# A minibinder against a DinB family protein from Spirochaetales

Target, the DinB family protein: MISEPKVYEEQIESFFEMMERYAPVSGVVLNSDAWSLKEMVGHLIDSASNNHQRFIRLQTEKELRFPPYDAESWKTISHAQSCDYSCLITLWKSYNLYLLHIIKNADPKSLSNVWISEKGEKPLDSIIEDFFRHLEWHRELFLKRAAEIEAAGQPGNS

Starting minibinder, 64 residues: QRRPLVLRGKVPPEDNSMVVDLFNRYQEARRRGSAADAARADSIEAFLRRFLTDEDFAALARMQ

Predicted complex (target, then binder):
């Protein structure tokens, strides 16, 4: 059970506004090892889809065997870099608001049901906590990348 | 041979490549050494330490 769902809704809305602000540079690739802003949003969609499965399935199964995914391979296969940015951020926002709705209505008896992977066991309540930490992590990473991209576009000053 | 990267902090394993990228940018800013680069490196380090242990930092430094 989450204690402050309105705070998380505001964080999703605020992150969306940040994503909109940086639309003009969303496709910039700084180097071959650096994800663009589009690719970061694509990763957030991939993460949402995996958590969607975990959040639902863990309310129907006491023990869920579900594979983790590889973010690099999903980035390569999804081709978010060539997708329309407005489409990406709209899907991300809507999907994450829906995930928050699912979390708010989660059956409290399911919170101890466990996801089993090669990394061990993780209960649903921990997966929910990690969902919010993951949003915080990526909000900061997105902002740092956006600042680097803007700095790189100003010759002679960085 | 390189050991597999195992992070003990709060970063999901799916994000390991993003952690490595951000850590490399931190190290590059430290190497450049200007006041602006040092401030940027301090900001990156503060961010990473919210999610990584000291042991994680040591492991990432050894990957160089």
């Amino acid at each position: 059970m989450i204690s402050e769902p309105k705070v998380y809704e505001e964080q999703i809305e605020s992150f969306f506004e940040m994503m909109e602000r940086y639309a003009p540079v969303s496709g910039v690739v700084l180097n071959s090892d650096a994800w663009s802003l589009k690719e970061m949003v694509g990763h957030l969609i991939d993460s949402a889809s995996n958590n969607h499965q975990r959040f639902i399935r863990l309310q129907t199964e006491k023990e869920l065997r579900f594979p983790p995914y590889d973010a690099e391979s999903w980035k390569t296969i999804s081709h978010a870099q060539s997708c329309d940015y407005s489409c990406l951020i709209t899907l991300w926002k809507s999907y994450n608001l829906y995930l928050l709705h699912i979390i708010k209505n989660a059956d409290p008896k399911s919170l101890s049901n466990v996801w089993i992977s090669e990394k061990g066991e993780k209960p649903l309540d921990s997966i929910i906590e990690d969902f919010f930490r993951h949003l915080e992590w990526h909000r900061e990473l997105f902002l740092k990348r956006a600042a680097e991209i803007e700095a790189a576009g100003q010759p002679g000053n960085s | 041979q390189r050991r597999p990267l195992v992070l003990r902090g709060k970063v999901p394993p799916e994000d390991n490549s993003m952690v490595v990228d951000l850590f490399n940018r931190y190290q590059e800013a430290r190497r450049r050494g200007s006041a602006a680069d040092a401030a940027r490196a301090d900001s990156i380090e503060a961010f990473l330490r919210r999610f990584l242990t000291d042991e994680d930092f040591a492991a990432l430094a050894r990957m160089q």

The site on the target was largely helical. It included a nonpolar patch formed by Trp35, Met40, Trp137 and Leu141, the histidines His43, His134 and His138, and a charged stretch comprising Glu140, Lys144, Arg145 and Glu148.

Structures and outcomes alike were computed rather than measured, with each change judged from its predicted interface. Every trial was built on, and compared with, the best design so far, the incumbent. The starting design could not be placed on the target with confidence.

## The binder's two helices

Trial 1 made D15H in the binder's first helix, and the variant was predicted to perform worse against the target than the incumbent. Neither design had a dependable placement, so no contact could account for the cost of trading a carboxylate for an imidazole.

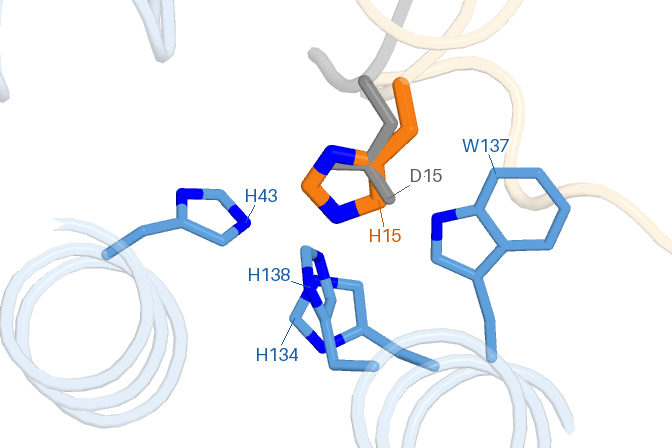
D15H near target His43, His134, Trp137 and His138, with the old side chain in gray, the new one in orange and target residues in blue. Throughout, dashed lines are the polar contacts of just the one model drawn; the text follows the consensus of the predictions, so the two can differ.

Trial 2 paired S17N with R25K, both in the first helix, and had a roughly neutral influence on predicted binding. Position 17 stayed polar and position 25 stayed positive. The binder's position remained uncertain, and neither change was kept.

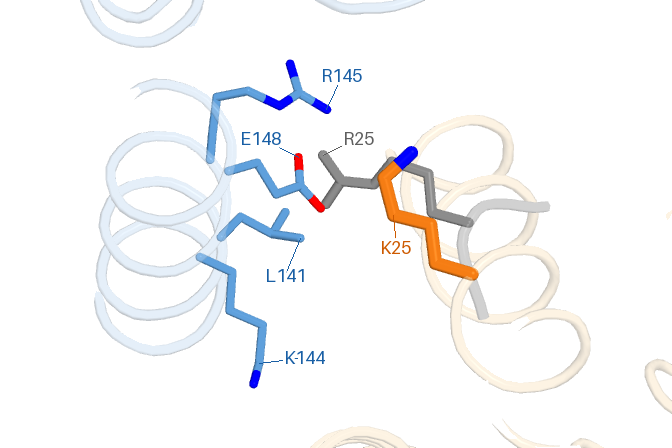
R25K near target Leu141, Lys144, Arg145 and Glu148.

In trial 3, with D15S in the first helix and F51N in the second, the modelled grip on the target loosened. A negative charge and an aromatic ring were removed together, and there was no reliable complex in which to tell their effects apart.

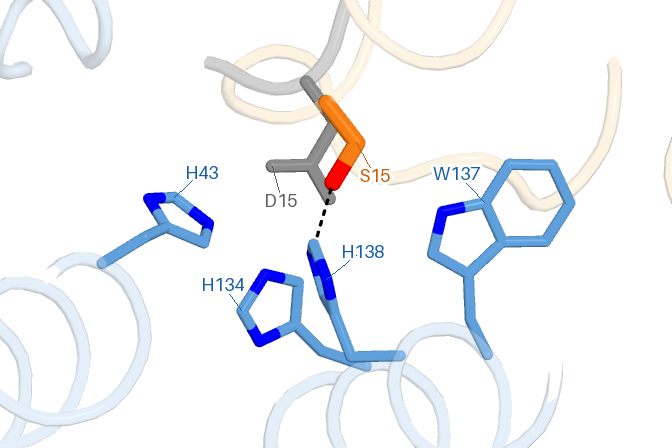
D15S with target His43, His134, Trp137 and His138.

Trial 4 combined R25H and F51L, again one change per helix, and was predicted to do worse than the incumbent. Histidine is shorter than arginine and mostly uncharged, while leucine is nonpolar but lacks a ring. With the placement still unresolved, neither could be singled out, and the starting design stood.

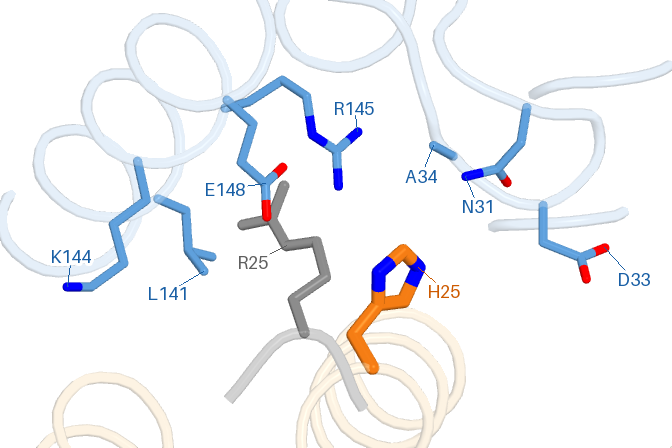
R25H among target Asn31, Asp33, Ala34, Leu141, Lys144, Arg145 and Glu148.

Trial 5 introduced M18L in the first helix and S43D in the second, which together favored predicted binding. The binder now settled into a defined position. Its Leu18 lay against target Trp35 and Leu141, and its Asp43 formed a salt bridge with target Lys144. Both made chemical sense, a branched hydrocarbon on a nonpolar patch and an acid beside a base, but the credit could not be divided. The double variant became the incumbent.

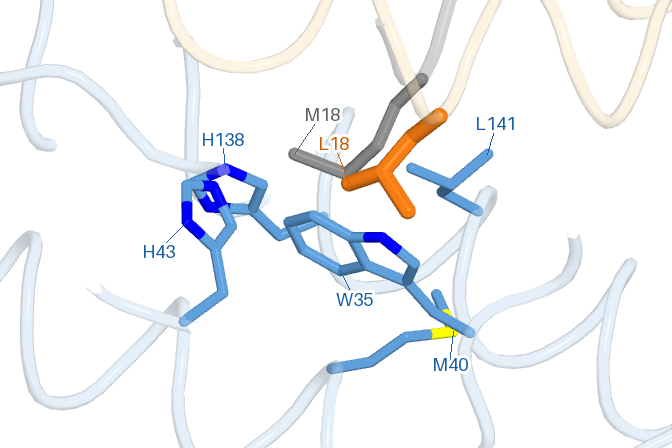
M18L with target Trp35, Met40, His43, His138 and Leu141.

## The first helix along the target's histidines and Leu141

In trial 6, D15M loosened the computed grip greatly. In the incumbent, binder Asp15 hydrogen-bonded to target His43, Trp137 and His138, and rested against the rings of His43 and Trp137. Methionine is a poor hydrogen-bond partner, which may be why the binder no longer found a clear position.

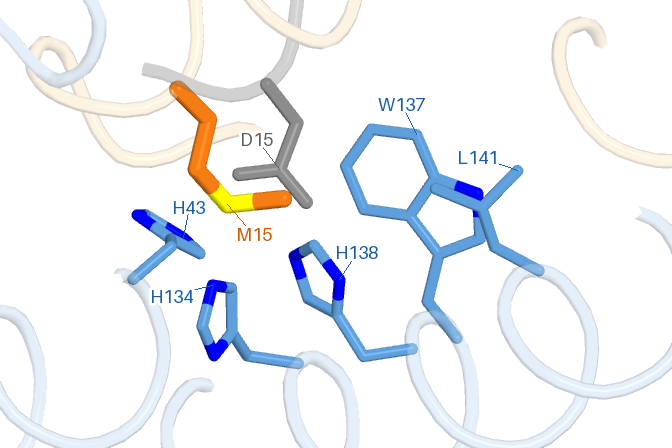
D15M beside target His43, His134, Trp137, His138 and Leu141.

Trial 7 tried D15F, and the variant was predicted to perform far worse than the incumbent. The placement again became uncertain. Although the neighboring target residues were aromatic, they seemed to call for a small partner for their ring nitrogens, a role that a bulky phenyl group could not fill.

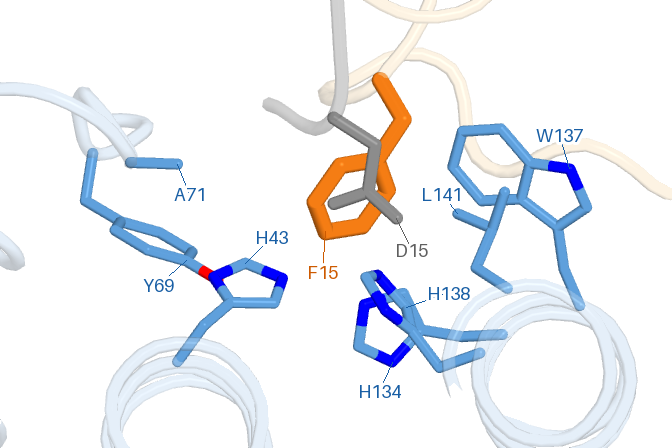
D15F among target His43, Tyr69, Ala71, His134, Trp137, His138 and Leu141.

Trial 8 made L22A, farther along the first helix, and strongly favored predicted binding. Binder Leu22 had leaned on target Lys144, whereas Ala22 only grazed target Leu141.

The interface also shifted elsewhere. Binder Lys10 gained a backbone hydrogen bond to target His134, and binder Glu14 came against target Pro68 and hydrogen-bonded to the backbone of target Tyr69. The hydrogen bonds from binder Asp15 to target Trp137 and from binder Ser17 to target Glu72 disappeared, as did a salt bridge from binder Arg50 to target Glu136. Since alanine itself touched so little, the likely benefit was room for the helix to seat differently. L22A was carried forward.

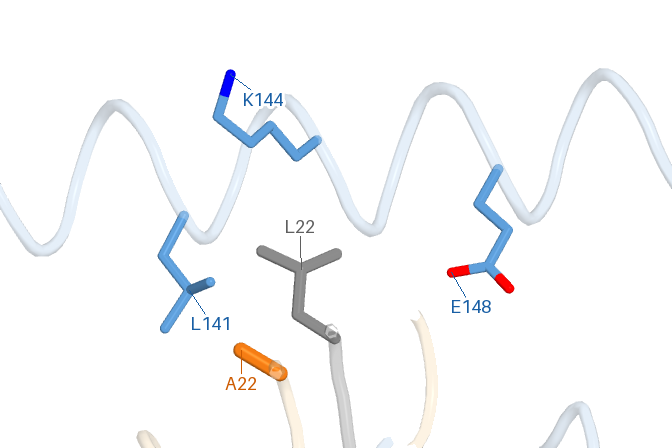
L22A facing target Leu141, Lys144 and Glu148.

## Around the target's Trp137 and Glu140

In trial 9, F47L in the second helix neither tightened nor loosened the modelled grip appreciably. Binder Phe47 had lain across target Trp137, Glu140, Leu141 and Lys144, and leucine reached all but Leu141. Binder Lys10 met target Arg133, and binder Asp15 and Ser17 regained their hydrogen bonds to target Trp137 and Glu72. In exchange, binder Glu14 lost its recently gained contacts and Asp15 its packing against target Trp137. These shifts apparently balanced, and the incumbent kept Phe47.

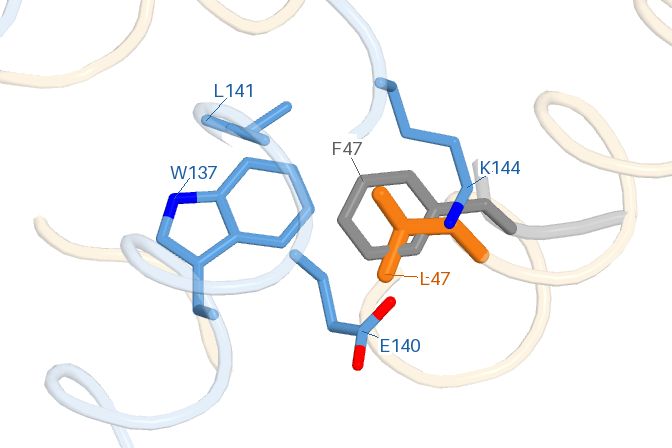
F47L against target Trp137, Glu140, Leu141 and Lys144.

Trial 10 made R50M, also in the second helix, and the variant fared far worse than the incumbent in the prediction. Binder Arg50 had formed a salt bridge with target Glu140. Methionine offered a long, flexible side chain without the charge, and the complex became ill-defined, suggesting that the ion pair helped to locate this helix.

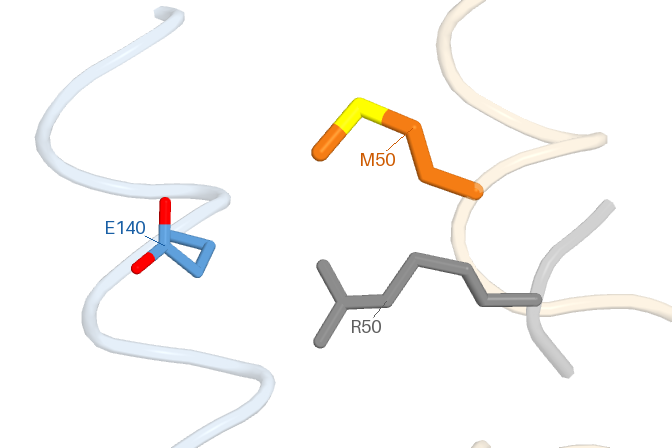
R50M opposite target Glu140.

Trial 11 returned to the first helix with D15N, which strongly disfavored predicted binding. Binder Asp15 had hydrogen-bonded to target His43 and rested on target Trp137. Asparagine did both and added a hydrogen bond to target His138, so the contacts did not explain the result. Because the two side chains are nearly the same shape, the negative charge was probably what mattered, a reading consistent with the histidine, serine, methionine and phenylalanine variants.

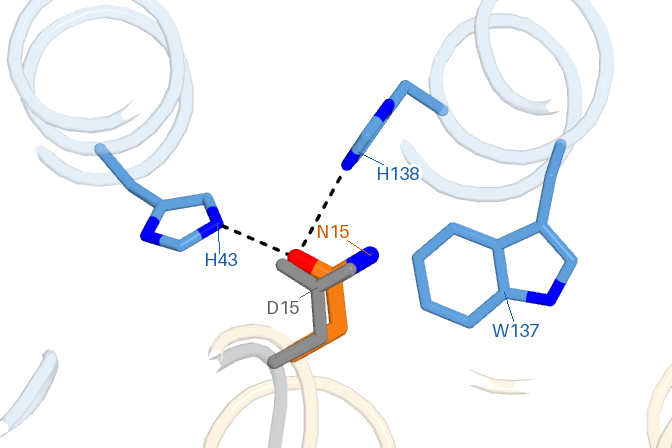
D15N with target His43, Trp137 and His138.

In trial 12, R50H loosened the predicted grip sharply. Without the salt bridge from binder Arg50 to target Glu140, the binder again could not be placed reliably. Histidine can donate a hydrogen bond, but it is short and usually neutral, so polarity alone seemed an inadequate substitute for arginine's charge and reach.

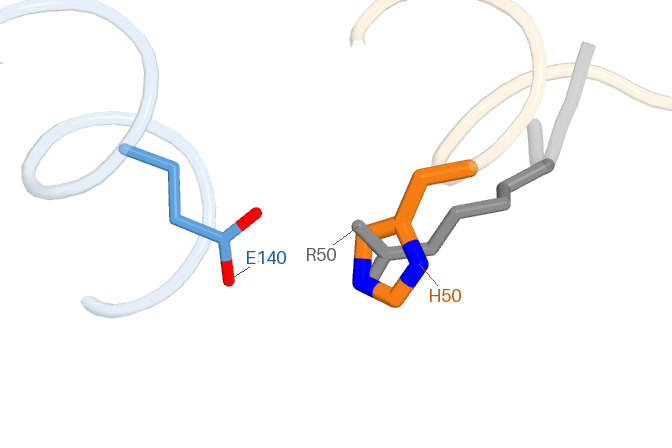
R50H opposite target Glu140.

## From the target's Glu148 to its nonpolar patch

Trial 13 placed A29H in the first helix, and the variant was predicted to outperform the incumbent. Binder Ala29 had made no consistent contact with the target. Histidine reached target Glu148, lying against it and forming a hydrogen bond, which plausibly extended the interface at a previously idle position. A29H joined M18L, S43D and L22A in the incumbent.

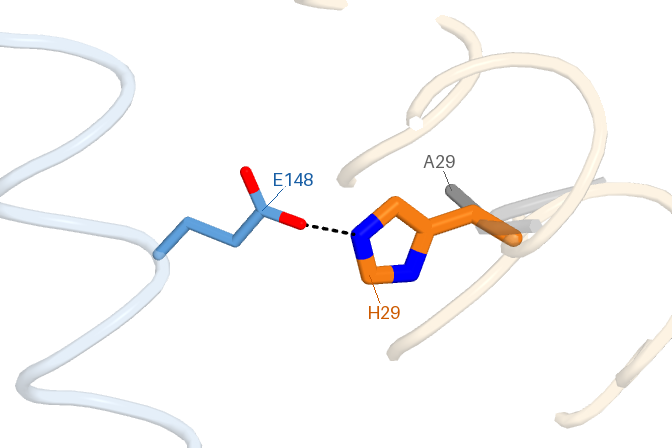
A29H beside target Glu148.

Trial 14 repeated F47L on this new background, with an essentially neutral influence on computed binding. This time leucine touched target Trp137, Glu140, Leu141 and Lys144, just as phenylalanine did. Binder Pro12 and Arg40 gained contacts with target Trp137 and Ala147, respectively, and binder Asp15 traded packing for a hydrogen bond at target Trp137. Binder Lys10 and Glu14 lost their hydrogen bonds to target His134 and Tyr69. Nonpolar bulk appeared sufficient at position 47, but with no clear gain, Phe47 stayed.

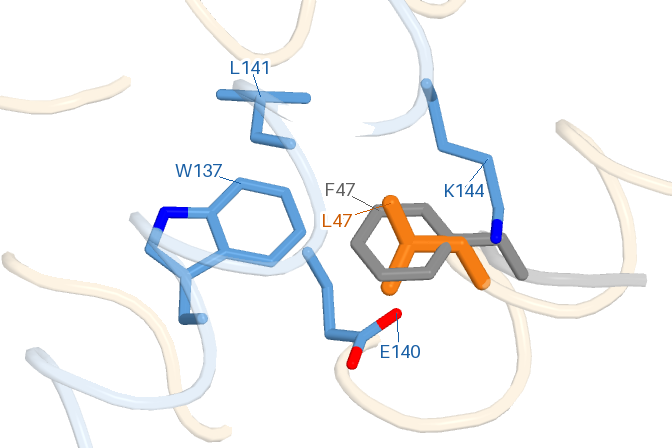
F47L with target Trp137, Glu140, Leu141 and Lys144.

In trial 15, R25E together with F47H left the modelled grip much looser. Binder Arg25 had lain against target Leu30, Arg145 and Glu148, forming a salt bridge with Glu148, while binder Phe47 covered target Trp137, Leu141 and their neighbors. With one charge reversed and one ring made polar, the binder had no settled position. Either change could have been responsible.

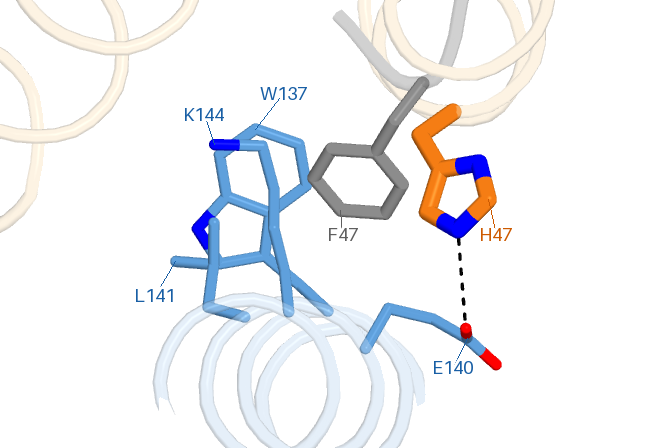
F47H near target Trp137, Glu140, Leu141 and Lys144.

Trial 16 made R25E alone, and the variant was predicted to perform far worse than the incumbent. Binder Arg25 sat close to the like charge of target Arg145, so an acid might have seemed a reasonable fit, yet the defined placement was lost. The pairing with target Glu148 probably outweighed that repulsion, and glutamate would have set acid against acid. Since R25E was enough to cause a large loss, the effect of F47H remained unknown.

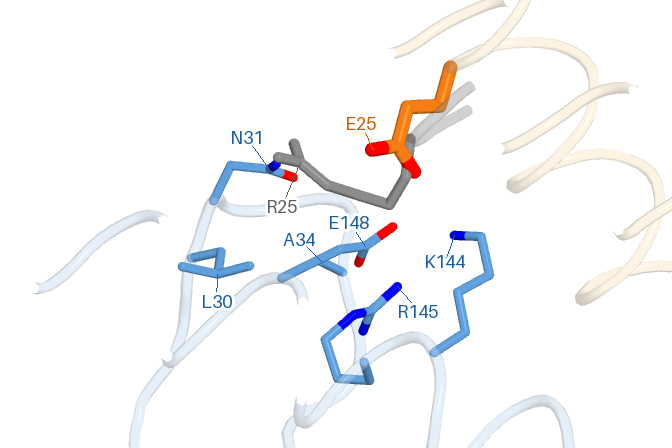
R25E among target Leu30, Asn31, Ala34, Lys144, Arg145 and Glu148.

Trial 17 combined A22L and R25Q, which heavily disfavored predicted binding. Binder Ala22 had brushed target Leu141 and Arg145, and the restored leucine only skimmed target Leu141 and Lys144. Binder Gln25 made no lasting contact, forfeiting the salt bridge to target Glu148. The contacts that binder Lys10 and Glu14 had gained with L22A vanished, while binder Asp15 picked up hydrogen bonds to target His134 and Trp137, and binder Phe51 met target Glu136. Both the added bulk and the missing charge could have contributed.

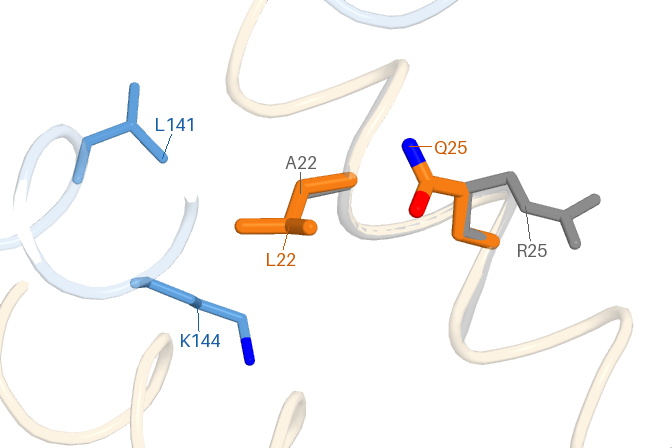
R25Q and A22L near target Leu141 and Lys144, with the old binder superimposed on the new pose.

In trial 18, L18I left the computed grip about as tight as before. Binder Leu18 nestled among target Trp35, Met40, His43, Trp137 and Leu141, and isoleucine did likewise, with His138 in place of His43. Target His134 lost its hydrogen bond with the backbone of binder Lys10 and engaged binder Asp15 instead. The patch seemed to accept either branching pattern, and Leu18 was retained.

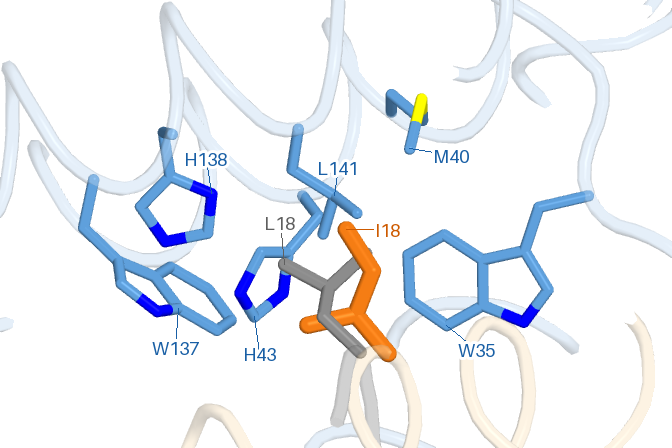
L18I among target Trp35, Met40, His43, Trp137, His138 and Leu141.

## The interface as a whole

The best design came from trial 13 and carried M18L, L22A, A29H and S43D. It was predicted to bind far better than the starting design, with a confidently modelled interface.

Its sequence: QRRPLVLRGKVPPEDNSLVVDAFNRYQEHRRRGSAADAARADDIEAFLRRFLTDEDFAALARMQ

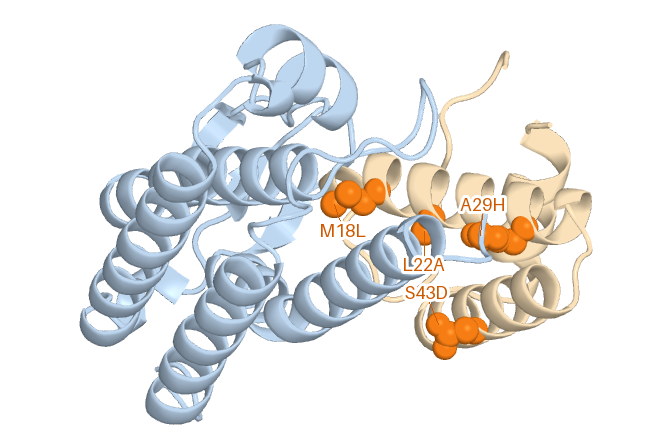
The final complex, with the target in pale blue, the binder in pale orange and the side chains that differ from the start as orange spheres.

The predictions favored a nonpolar center flanked by matched charges. At the center, binder position 18 took leucine or isoleucine against target Trp35, Met40 and Leu141, and position 47 took phenylalanine or leucine against target Trp137. Binder Val11, Val19 and Phe51 also gathered on that tryptophan, though none was tested alone. At position 22, a small alanine was strongly preferred to leucine.

Around this center, the predictions favored aspartate at binder position 15 beside target His43 and His138, arginine at 25 and histidine at 29 toward target Glu148, and arginine at 50 toward target Glu140. Binder Glu14, Asp21 and Asp43 paired with target Arg54, Arg145 and Lys144, respectively, although their separate contributions were not established. The changes to avoid, by these predictions, were removing the acid at 15, even for its amide, restoring bulk at 22, reversing the charge at 25 and giving up the positive charge at 50.